# Shaping a minibinder against the acetyltransferase YdaF

A phenylalanine, the first of an adjacent pair on one strand, marks the binding site on YdaF, a putative bacterial ribosomal N-acetyltransferase. A 94-residue minibinder meets that strand with its first and fourth helices, while its tail lies along another strand.

Target sequence: MRPPTLKTDRFVIRAFEREDLLSFAKYRAHEDIARYQSWVDFSLQDAIDFFNSMDYSNFGAEGNWYQLAIASAIDGELLGDIAVHFIDKDQIEIGFTISPLHQGQDIATDAISIFLGYAFSDLKKHRTIAITDTRNQASVRLLEKLGFRREGHFIENIFFKGEWGDEYLYALLRNENKLRTQKCA

Starting binder: SRTEAFYREVKEALQAMLDRSTDPDVRELIQELQEMADAFEKAGASMSEAMNQLLQHVKEREKHMKPRQLQEVANISRNLEKYAEYYGIAINVN

Predicted starting complex, target first:
């Protein structure tokens, strides 16, 4: 299938375009430096290589990850991205990053909420998961605000940048997302 | 270089996982991944080629694991996927 174009008044969720790559490299490099103090930065060439390696023609293929852009509906500026892993016909995993230059929790929350609607309604998924570092409080707050339930705490399951770390597993069912959106009405 | 850092860090994570692992079948999987990473690095394979081959190998070995082993095997995949995200590698495993 083809990747979606999900439009709102403030943003569009769509496939990456070449015009996005400089901004993508900038906020990915900034996050990496601040978070892990690594001398290995995510460069524009790395973003180009990533873009060229992504095959949107098979979007939805089980086992694969895809990245989607969150772009301003006003000027097309890249605000962030959503990563999607198609686990099986019934389940996906998501990840997300919002550029520090455009941090408003409302934009991130609203974009992910729109994407969840697409995943449950159009893709007919039963369950969406998200896995995050337990120290990433912004992601934890966002997932809980969207109604995800914490189903797991993996103790020292990831060795990353010289240390063991913990992760939370969050999940949301199609019916839970439907109830969440009805309550806000 | 960025590719040198990738291989160093992935091999460090594989070694950290091996140091803690007690299950013989899971230890063998980790050792296979270490050997593959070394071979890919020596052959000059790209980060994308190496990562996708490592993840494909984990997926294939998972088919023959017992239920008790599956959480540790999933952690190996999760760890590799975290490095794929960090280095901007598209994952295409079937």
């Amino acid at each position: 299938m083809r990747p979606p174009t999900l439009k709102t008044d403030r943003f569009v969720i769509r496939a990456f375009e070449r015009e996005d790559l400089l901004s993508f490299a900038k906020y990915r490099a900034h996050e990496d430096i601040a978070r892990y103090q690594s001398w290995v930065d995510f460069s524009l060439q790395d973003a180009i290589d990533f873009f060229n390696s992504m095959d949107y023609s098979n979007f939805g293929a089980e086992g694969n990850w895809y990245q989607l852009a969150i772009a301003s509906a006003i000027d097309g500026e890249l605000l962030g991205d959503i990563a999607v892993h198609f686990i099986d016909k019934d389940q996906i995993e998501i990840g997300f990053t919002i550029s520090p230059l455009h941090q408003g929790q409302d934009i991130a929350t609203d974009a992910i909420s729109i994407f969840l609607g697409y995943a449950f309604s159009d893709l007919k998924k039963h369950r969406t998961i998200a896995i995050t570092d337990t120290r990433n409080q912004a992601s934890v707050r966002l997932l809980e605000k969207l109604g995800f339930r914490r189903e797991g705490h993996f103790i020292e399951n990831i060795f990353f940048k010289g240390e063991w770390g913990d992760e939370y597993l969050y999940a949301l069912l199609r019916n839970e997302n439907k109830l969440r959106t009805q309550k806000c009405a | 270089s960025r590719t040198e850092a990738f291989y160093r860090e992935v091999k460090e994570a594989l070694q950290a996982m091996l140091d803690r692992s007690t299950d013989p079948d899971v230890r063998e999987l980790i050792q296979e991944l270490q050997e593959m990473a070394d071979a890919f690095e020596k052959a000059g394979a790209s980060m994308s080629e190496a990562m996708n081959q490592l993840l494909q190998h984990v997926k294939e070995r998972e088919k023959h694991m017992k239920p008790r082993q599956l959480q540790e095997v999933a952690n190996i995949s999760r760890n590799l996927e975290k490095y794929a995200e960090y280095y901007g590698i598209a994952i295409n495993v079937n």

Nothing here is measured in a lab: every structure and outcome is a computed prediction. Each candidate adds substitutions to the incumbent, the best design so far, and they carry forward only if it becomes the new incumbent.

## 1. E9K and A16E

Does the binder gain or lose affinity with E9K and A16E? It is predicted to lose affinity. On helix 1, binder Lys9 gives up glutamate's salt bridge to target Lys161. Binder Glu16 keeps alanine's packing against target Phe159 and Trp164 and adds a hydrogen bond to the latter, but binder Tyr83 and Tyr86 lose their hydrogen bonds to target Lys161. The losses around that lysine may outweigh the gain.

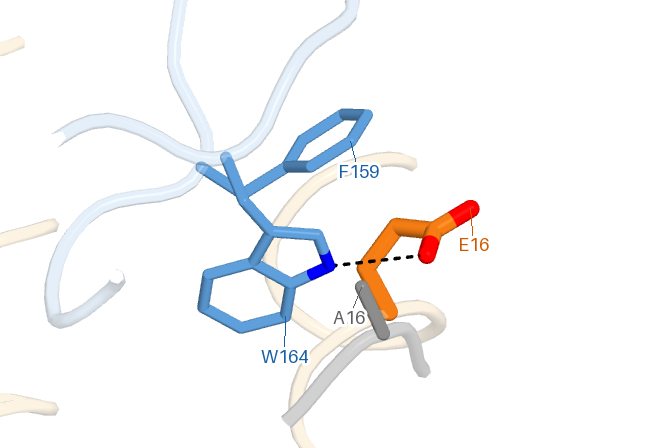
A16E, with the old side chain gray, the new one orange, and target Phe159 and Trp164 blue. Throughout, dashed lines are the polar contacts of just the one model drawn; the description keeps to bonds found in a majority of the models.

## 2. A16W and K82M

Will A16W and K82M let the binder engage the target more strongly? No, predicted binding is far weaker, and no reliable complex emerges. In the incumbent, binder Ala16 fits against target Phe159 and Trp164, and binder Lys82 against target Ile158 and Phe160. Tryptophan may be too bulky, or the lysine's charge may matter.

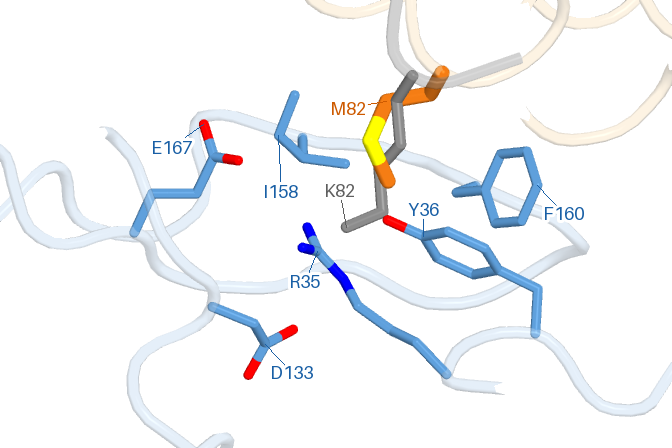
K82M near target Arg35, Asp133, Ile158, Phe160 and Glu167.

## 3. M17H and S48Y

Are M17H and S48Y together affinity-enhancing, affinity-reducing or neutral? They are predicted to enhance affinity, making this candidate the incumbent. Binder His17 rests against target Trp164, which methionine only grazes. On helix 3, binder Tyr48 reaches target Ser53, where serine makes no lasting contact. Either ring could account for the gain by extending the packed surface.

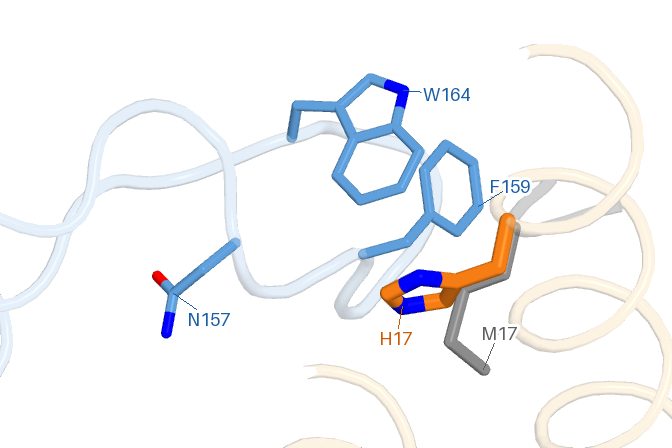
M17H beside target Asn157, Phe159 and Trp164.

## 4. G88F

Is affinity gained or lost with G88F? Neither, by prediction, so the incumbent stays. In the binder's tail, Phe88 nestles among target Phe24, Arg28, Phe42 and Phe50, a patch glycine hardly reaches. However, binder Arg20 loses its salt bridge to target Glu156, so losses elsewhere may cancel the added packing.

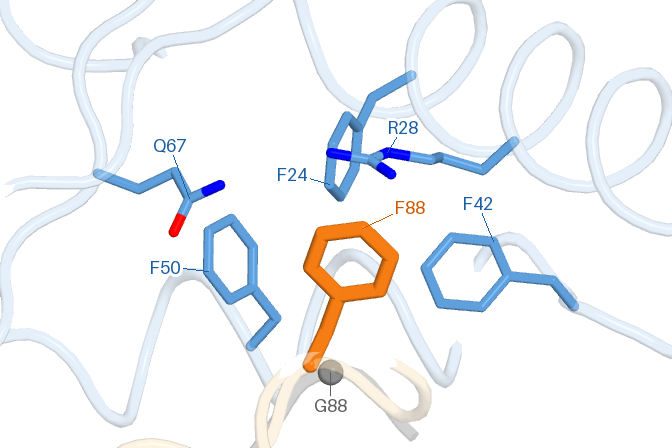
G88F among target Phe24, Arg28, Phe42 and Phe50.

## 5. E81Q

Does E81Q tighten the binder's hold? No, the modelled hold is about the same. On helix 4, binder Glu81 sits near the equally negative target Glu93. Neutral glutamine removes that pairing and only brushes target Trp65 and Glu93, which suggests the repulsion costs little.

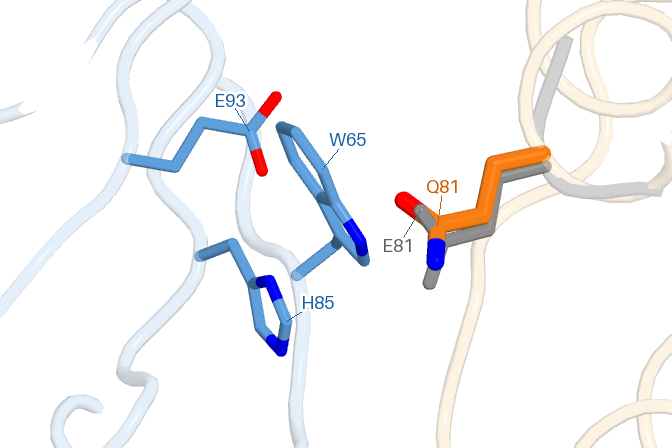
E81Q near target Trp65, His85 and Glu93.

## 6. E9V, A13L and A90E

Do E9V, A13L and A90E enhance affinity, reduce it or leave it alone? They sharply reduce predicted affinity. Binder Val9 cannot form the salt bridge to target Lys161, although binder Leu13 still meets target Phe159. In the tail, binder Glu90 loses alanine's packing against target Ser53 and brings a negative charge near target Asp55. Several penalties may add up.

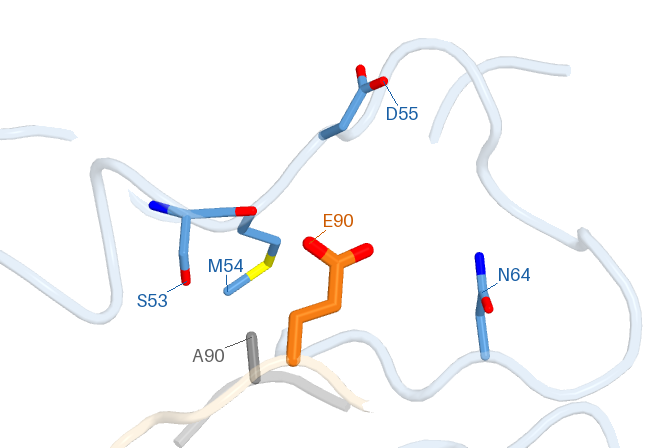
A90E beside target Ser53, Met54, Asp55 and Asn64.

## 7. R2H, H17T and Y86I

Does affinity rise or fall with R2H, H17T and Y86I? Computed affinity falls steeply. Binder His2 lacks arginine's salt bridge to target Asp46, and binder Thr17 scarcely reaches target Trp164. Binder Ile86 still touches target Phe160 but loses tyrosine's hydrogen bonds to target Ser38 and Lys161. Separate patches thin out together, so no single substitution can be blamed.

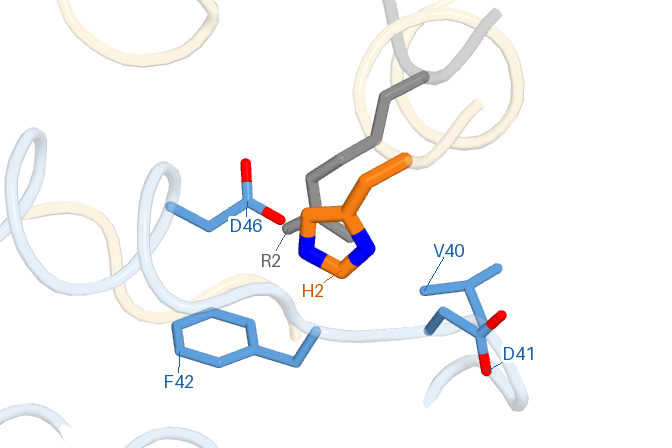
R2H near target Val40, Asp41, Phe42 and Asp46.

## 8. R20N, R78N and N79Q

Will the binder hold more firmly with R20N, R78N and N79Q? No, it is expected to hold far less firmly, and its placement becomes uncertain. In the incumbent, binder Arg20 and Arg78 pair with target Glu156 and Glu167, while binder Asn79 hydrogen-bonds to the backbone of target Phe159. Asparagines cannot replace those charges, and the longer glutamine may misplace that bond.

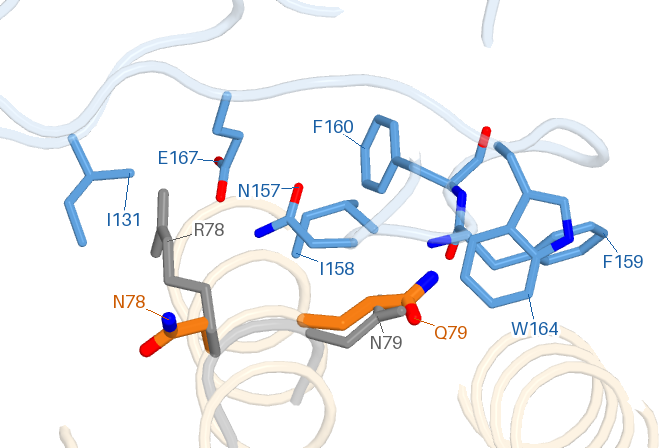
R78N and N79Q, laid onto the incumbent's pose, near target Ile131, Phe159 and Glu167.

## 9. A13K

Is A13K enhancing, reducing or neutral for affinity? It is predicted to be strongly reducing. Binder Ala13 lies against target Phe159, and lysine trades that packing for a hydrogen bond to its backbone. Nearby, binder Glu9 loses target Lys161. A long, positively charged side chain seems poorly suited to this aromatic surface.

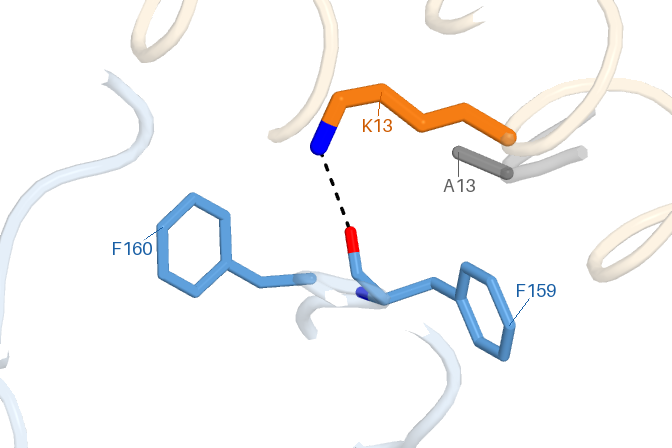
A13K beside target Phe159 and Phe160.

## 10. A5G, E85F and N92Q

Does the candidate with A5G, E85F and N92Q lose or gain affinity? It gains predicted affinity and becomes the incumbent. Binder Glu85 only skims target Arg28, whereas its replacement, Phe85, packs against target Trp65. Binder Gly5 has no stable contact, and Gln92 only glancing ones. The aromatic pairing is a plausible cause, though it is not tested alone.

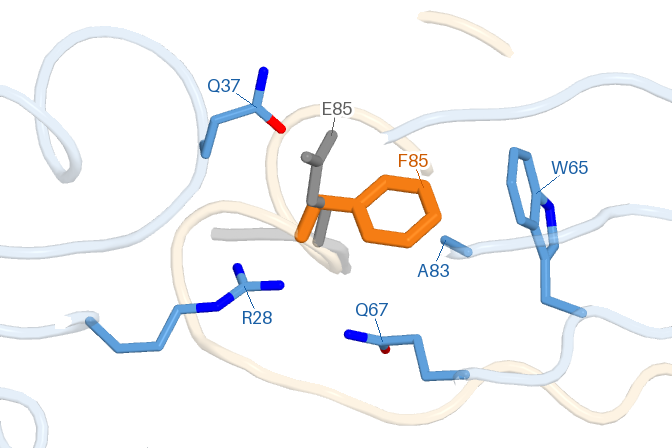
E85F among target Arg28, Gln37, Trp65 and Gln67.

## 11. E12F, A13F and N94E

Do E12F, A13F and N94E make binding stronger? No, computed binding is about as strong. Binder Phe12 and Phe13 both lean on target Phe159, while binder Glu94 remains peripheral and Glu9 loses its salt bridge to target Lys161. Position 13 apparently can accept bulk, at least as an aromatic ring in this combination.

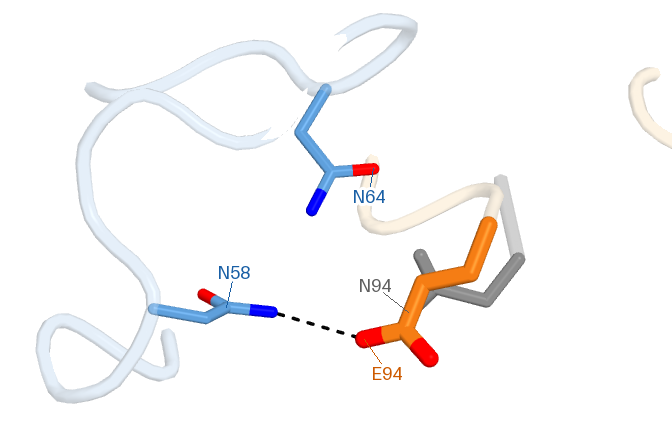
N94E near target Asn58 and Asn64.

## 12. I91Y

How does I91Y rate: affinity-enhancing, affinity-reducing or neutral? It is modelled as affinity-reducing. Binder Ile91 packs against target Trp65 and pairs with it backbone to backbone. Tyrosine still packs and hydrogen-bonds there, but the backbone pairing disappears, as does binder Glu9's salt bridge. Branched isoleucine may better support the tail's strand-like shape.

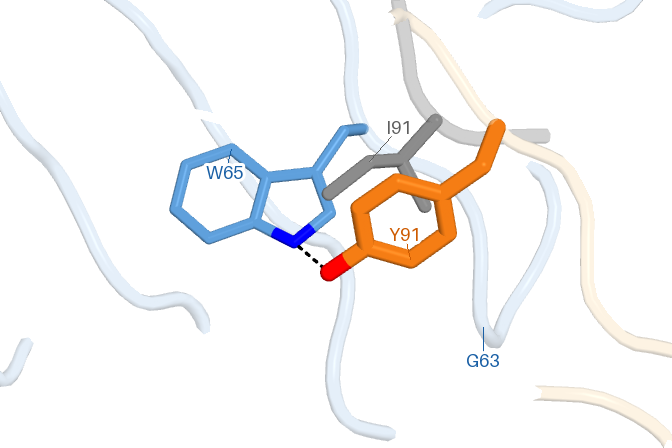
I91Y beside target Gly63 and Trp65.

## 13. E9G, A16S and R78F

Do E9G, A16S and R78F add affinity or cost it? They are expected to cost affinity. Binder Phe78 touches target Ile131 and Phe154 but forfeits arginine's salt bridge to target Glu93. Binder Gly9 loses target Lys161, while binder Ser16 keeps alanine's neighbours. Binder Lys82 also loses its salt bridge to target Asp133, so poorer charge pairing is a reasonable explanation.

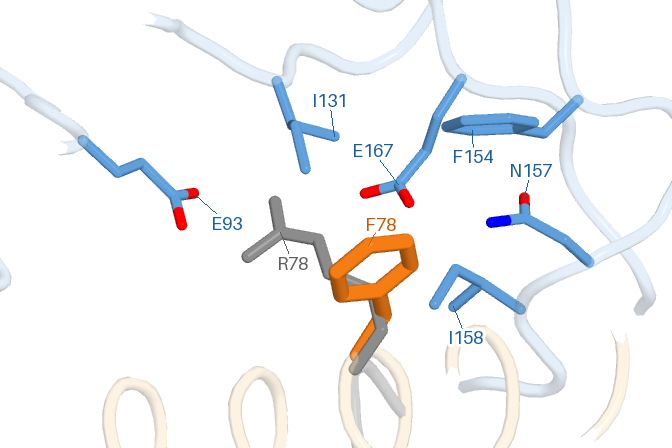
R78F among target Glu93, Ile131, Phe154 and Glu167.

## 14. N75F, F85Y and N94S

Will N75F, F85Y and N94S strengthen engagement? No, predicted strength stays about level. Binder Phe75 packs against target Phe154 and Asn157, while binder Tyr85 and Ser94 hydrogen-bond to target Thr97 and Asn64, respectively. Position 85 no longer packs against target Trp65, and binder Lys82 loses its salt bridge, perhaps offsetting those additions.

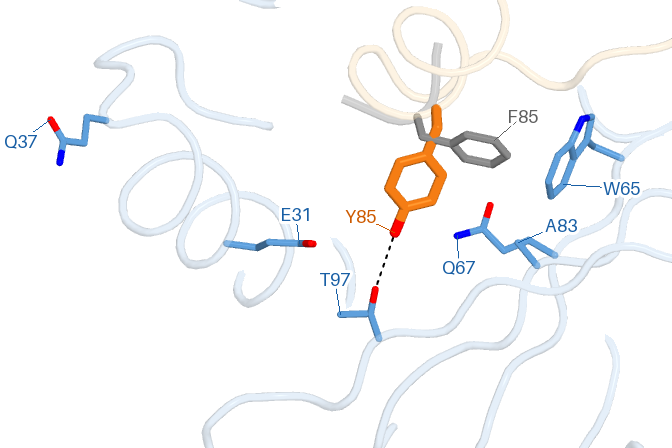
F85Y near target Trp65, Gln67 and Thr97.

## 15. E9R and R20E

Are the charge reversals E9R and R20E enhancing, reducing or neutral? Their computed effect on affinity is neutral. Binder Arg9 still lies against target Lys161 without a salt bridge. Binder Glu20 keeps target Trp164 but loses the hydrogen bond to target Glu156's backbone. Neither original charge appears essential when both are swapped.

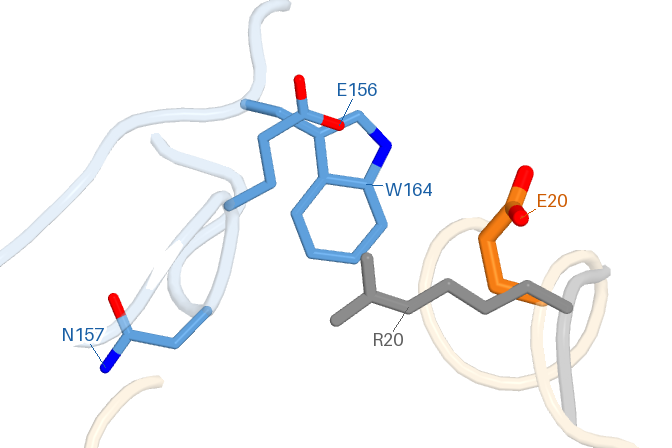
R20E beside target Glu156, Asn157 and Trp164.

## 16. R2N

Does R2N bring a gain or a loss in affinity? Neither is predicted. At the start of helix 1, binder Asn2 replaces arginine's salt bridge to target Asp46 with hydrogen bonds to that residue and the backbone of target Asp41. Neutral polar contacts seem sufficient here.

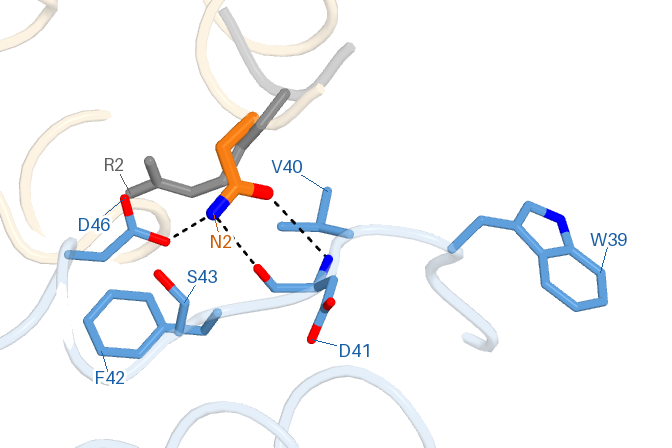
R2N near target Val40, Asp41 and Asp46.

## 17. V93L

Can V93L make the binder engage more strongly? Yes, modelled binding is stronger, and this candidate becomes the incumbent. Binder Leu93 keeps valine's backbone hydrogen bond to target Asn64, so its own contacts do not explain the gain. Binder Asn94, however, gains hydrogen bonds to target Asn58 and Glu62, and binder Tyr86 reaches target Tyr36. Leucine may help indirectly by settling the tail.

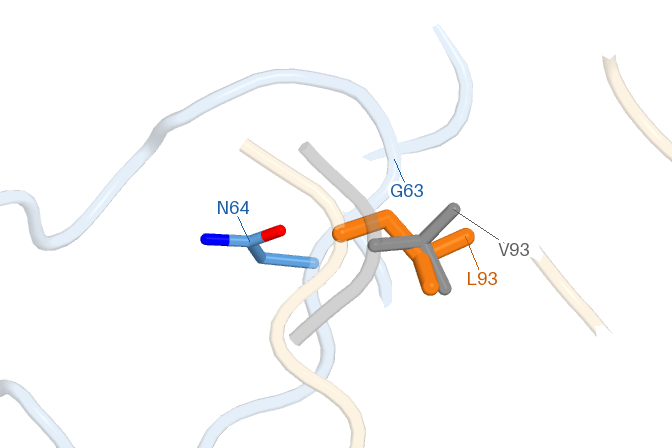
V93L beside target Gly63 and Asn64.

## 18. Y48L and N94H

Do Y48L and N94H enhance, reduce or preserve affinity? They reduce predicted affinity. Binder Leu48 still meets target Ser53, but binder His94 loses asparagine's hydrogen bonds to target Asn58, Glu62 and Asn64. A loosened tail is a likely cause, though removing the tyrosine may contribute.

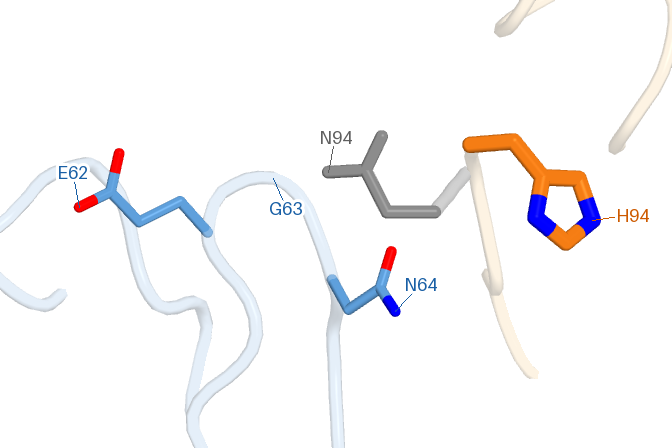
N94H near target Glu62, Gly63 and Asn64.

## What does this target want from a binder?

The best design is candidate 17, which carries A5G, M17H, S48Y, E85F, N92Q and V93L. Its interface is confidently modelled, and its predicted binding is far better than the starting binder's.

Final binder: SRTEGFYREVKEALQAHLDRSTDPDVRELIQELQEMADAFEKAGASMYEAMNQLLQHVKEREKHMKPRQLQEVANISRNLEKYAFYYGIAIQLN

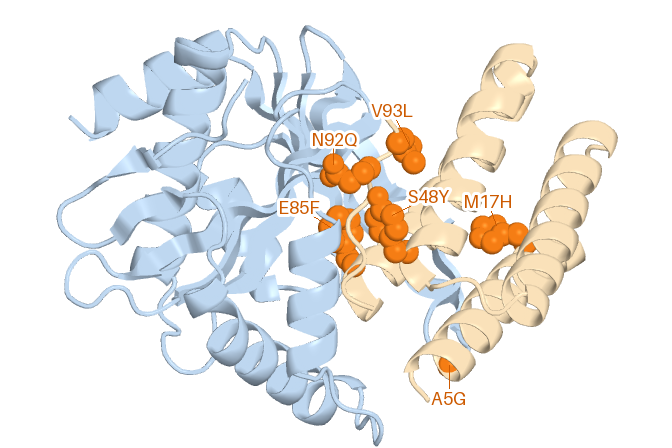
The whole final complex, with the target pale blue, the binder pale orange and side chains that differ from the start as orange spheres.

On binder helix 1, the predictions favor close packing against target Phe159 and Trp164, supplied by alanines at 13 and 16 and histidine at 17. That histidine arrives together with Tyr48 on helix 3, so they share the credit. Positions 2, 9 and 20 tolerate some other polar side chains.

On helix 4, they favor keeping binder Arg78 and Lys82 positive, facing target Glu93, Glu167 and Asp133. Binder Asn79, Tyr83 and Tyr86 combine packing with hydrogen bonds along target Phe159 to Lys161, and binder Phe85 offers a ring to target Trp65. Most of these are supported by contacts or grouped substitutions only. In the tail, single substitutions favor binder Ile91 and Leu93, whose backbones bond to target Trp65 and Asn64, with binder Asn94 anchored beside them.

The predictions argue against lysine at binder position 13 and tyrosine at 91 and, less certainly, against replacing Ala16, Arg78 or Tyr86. Added contacts often bring no predicted benefit when existing ones are lost in exchange.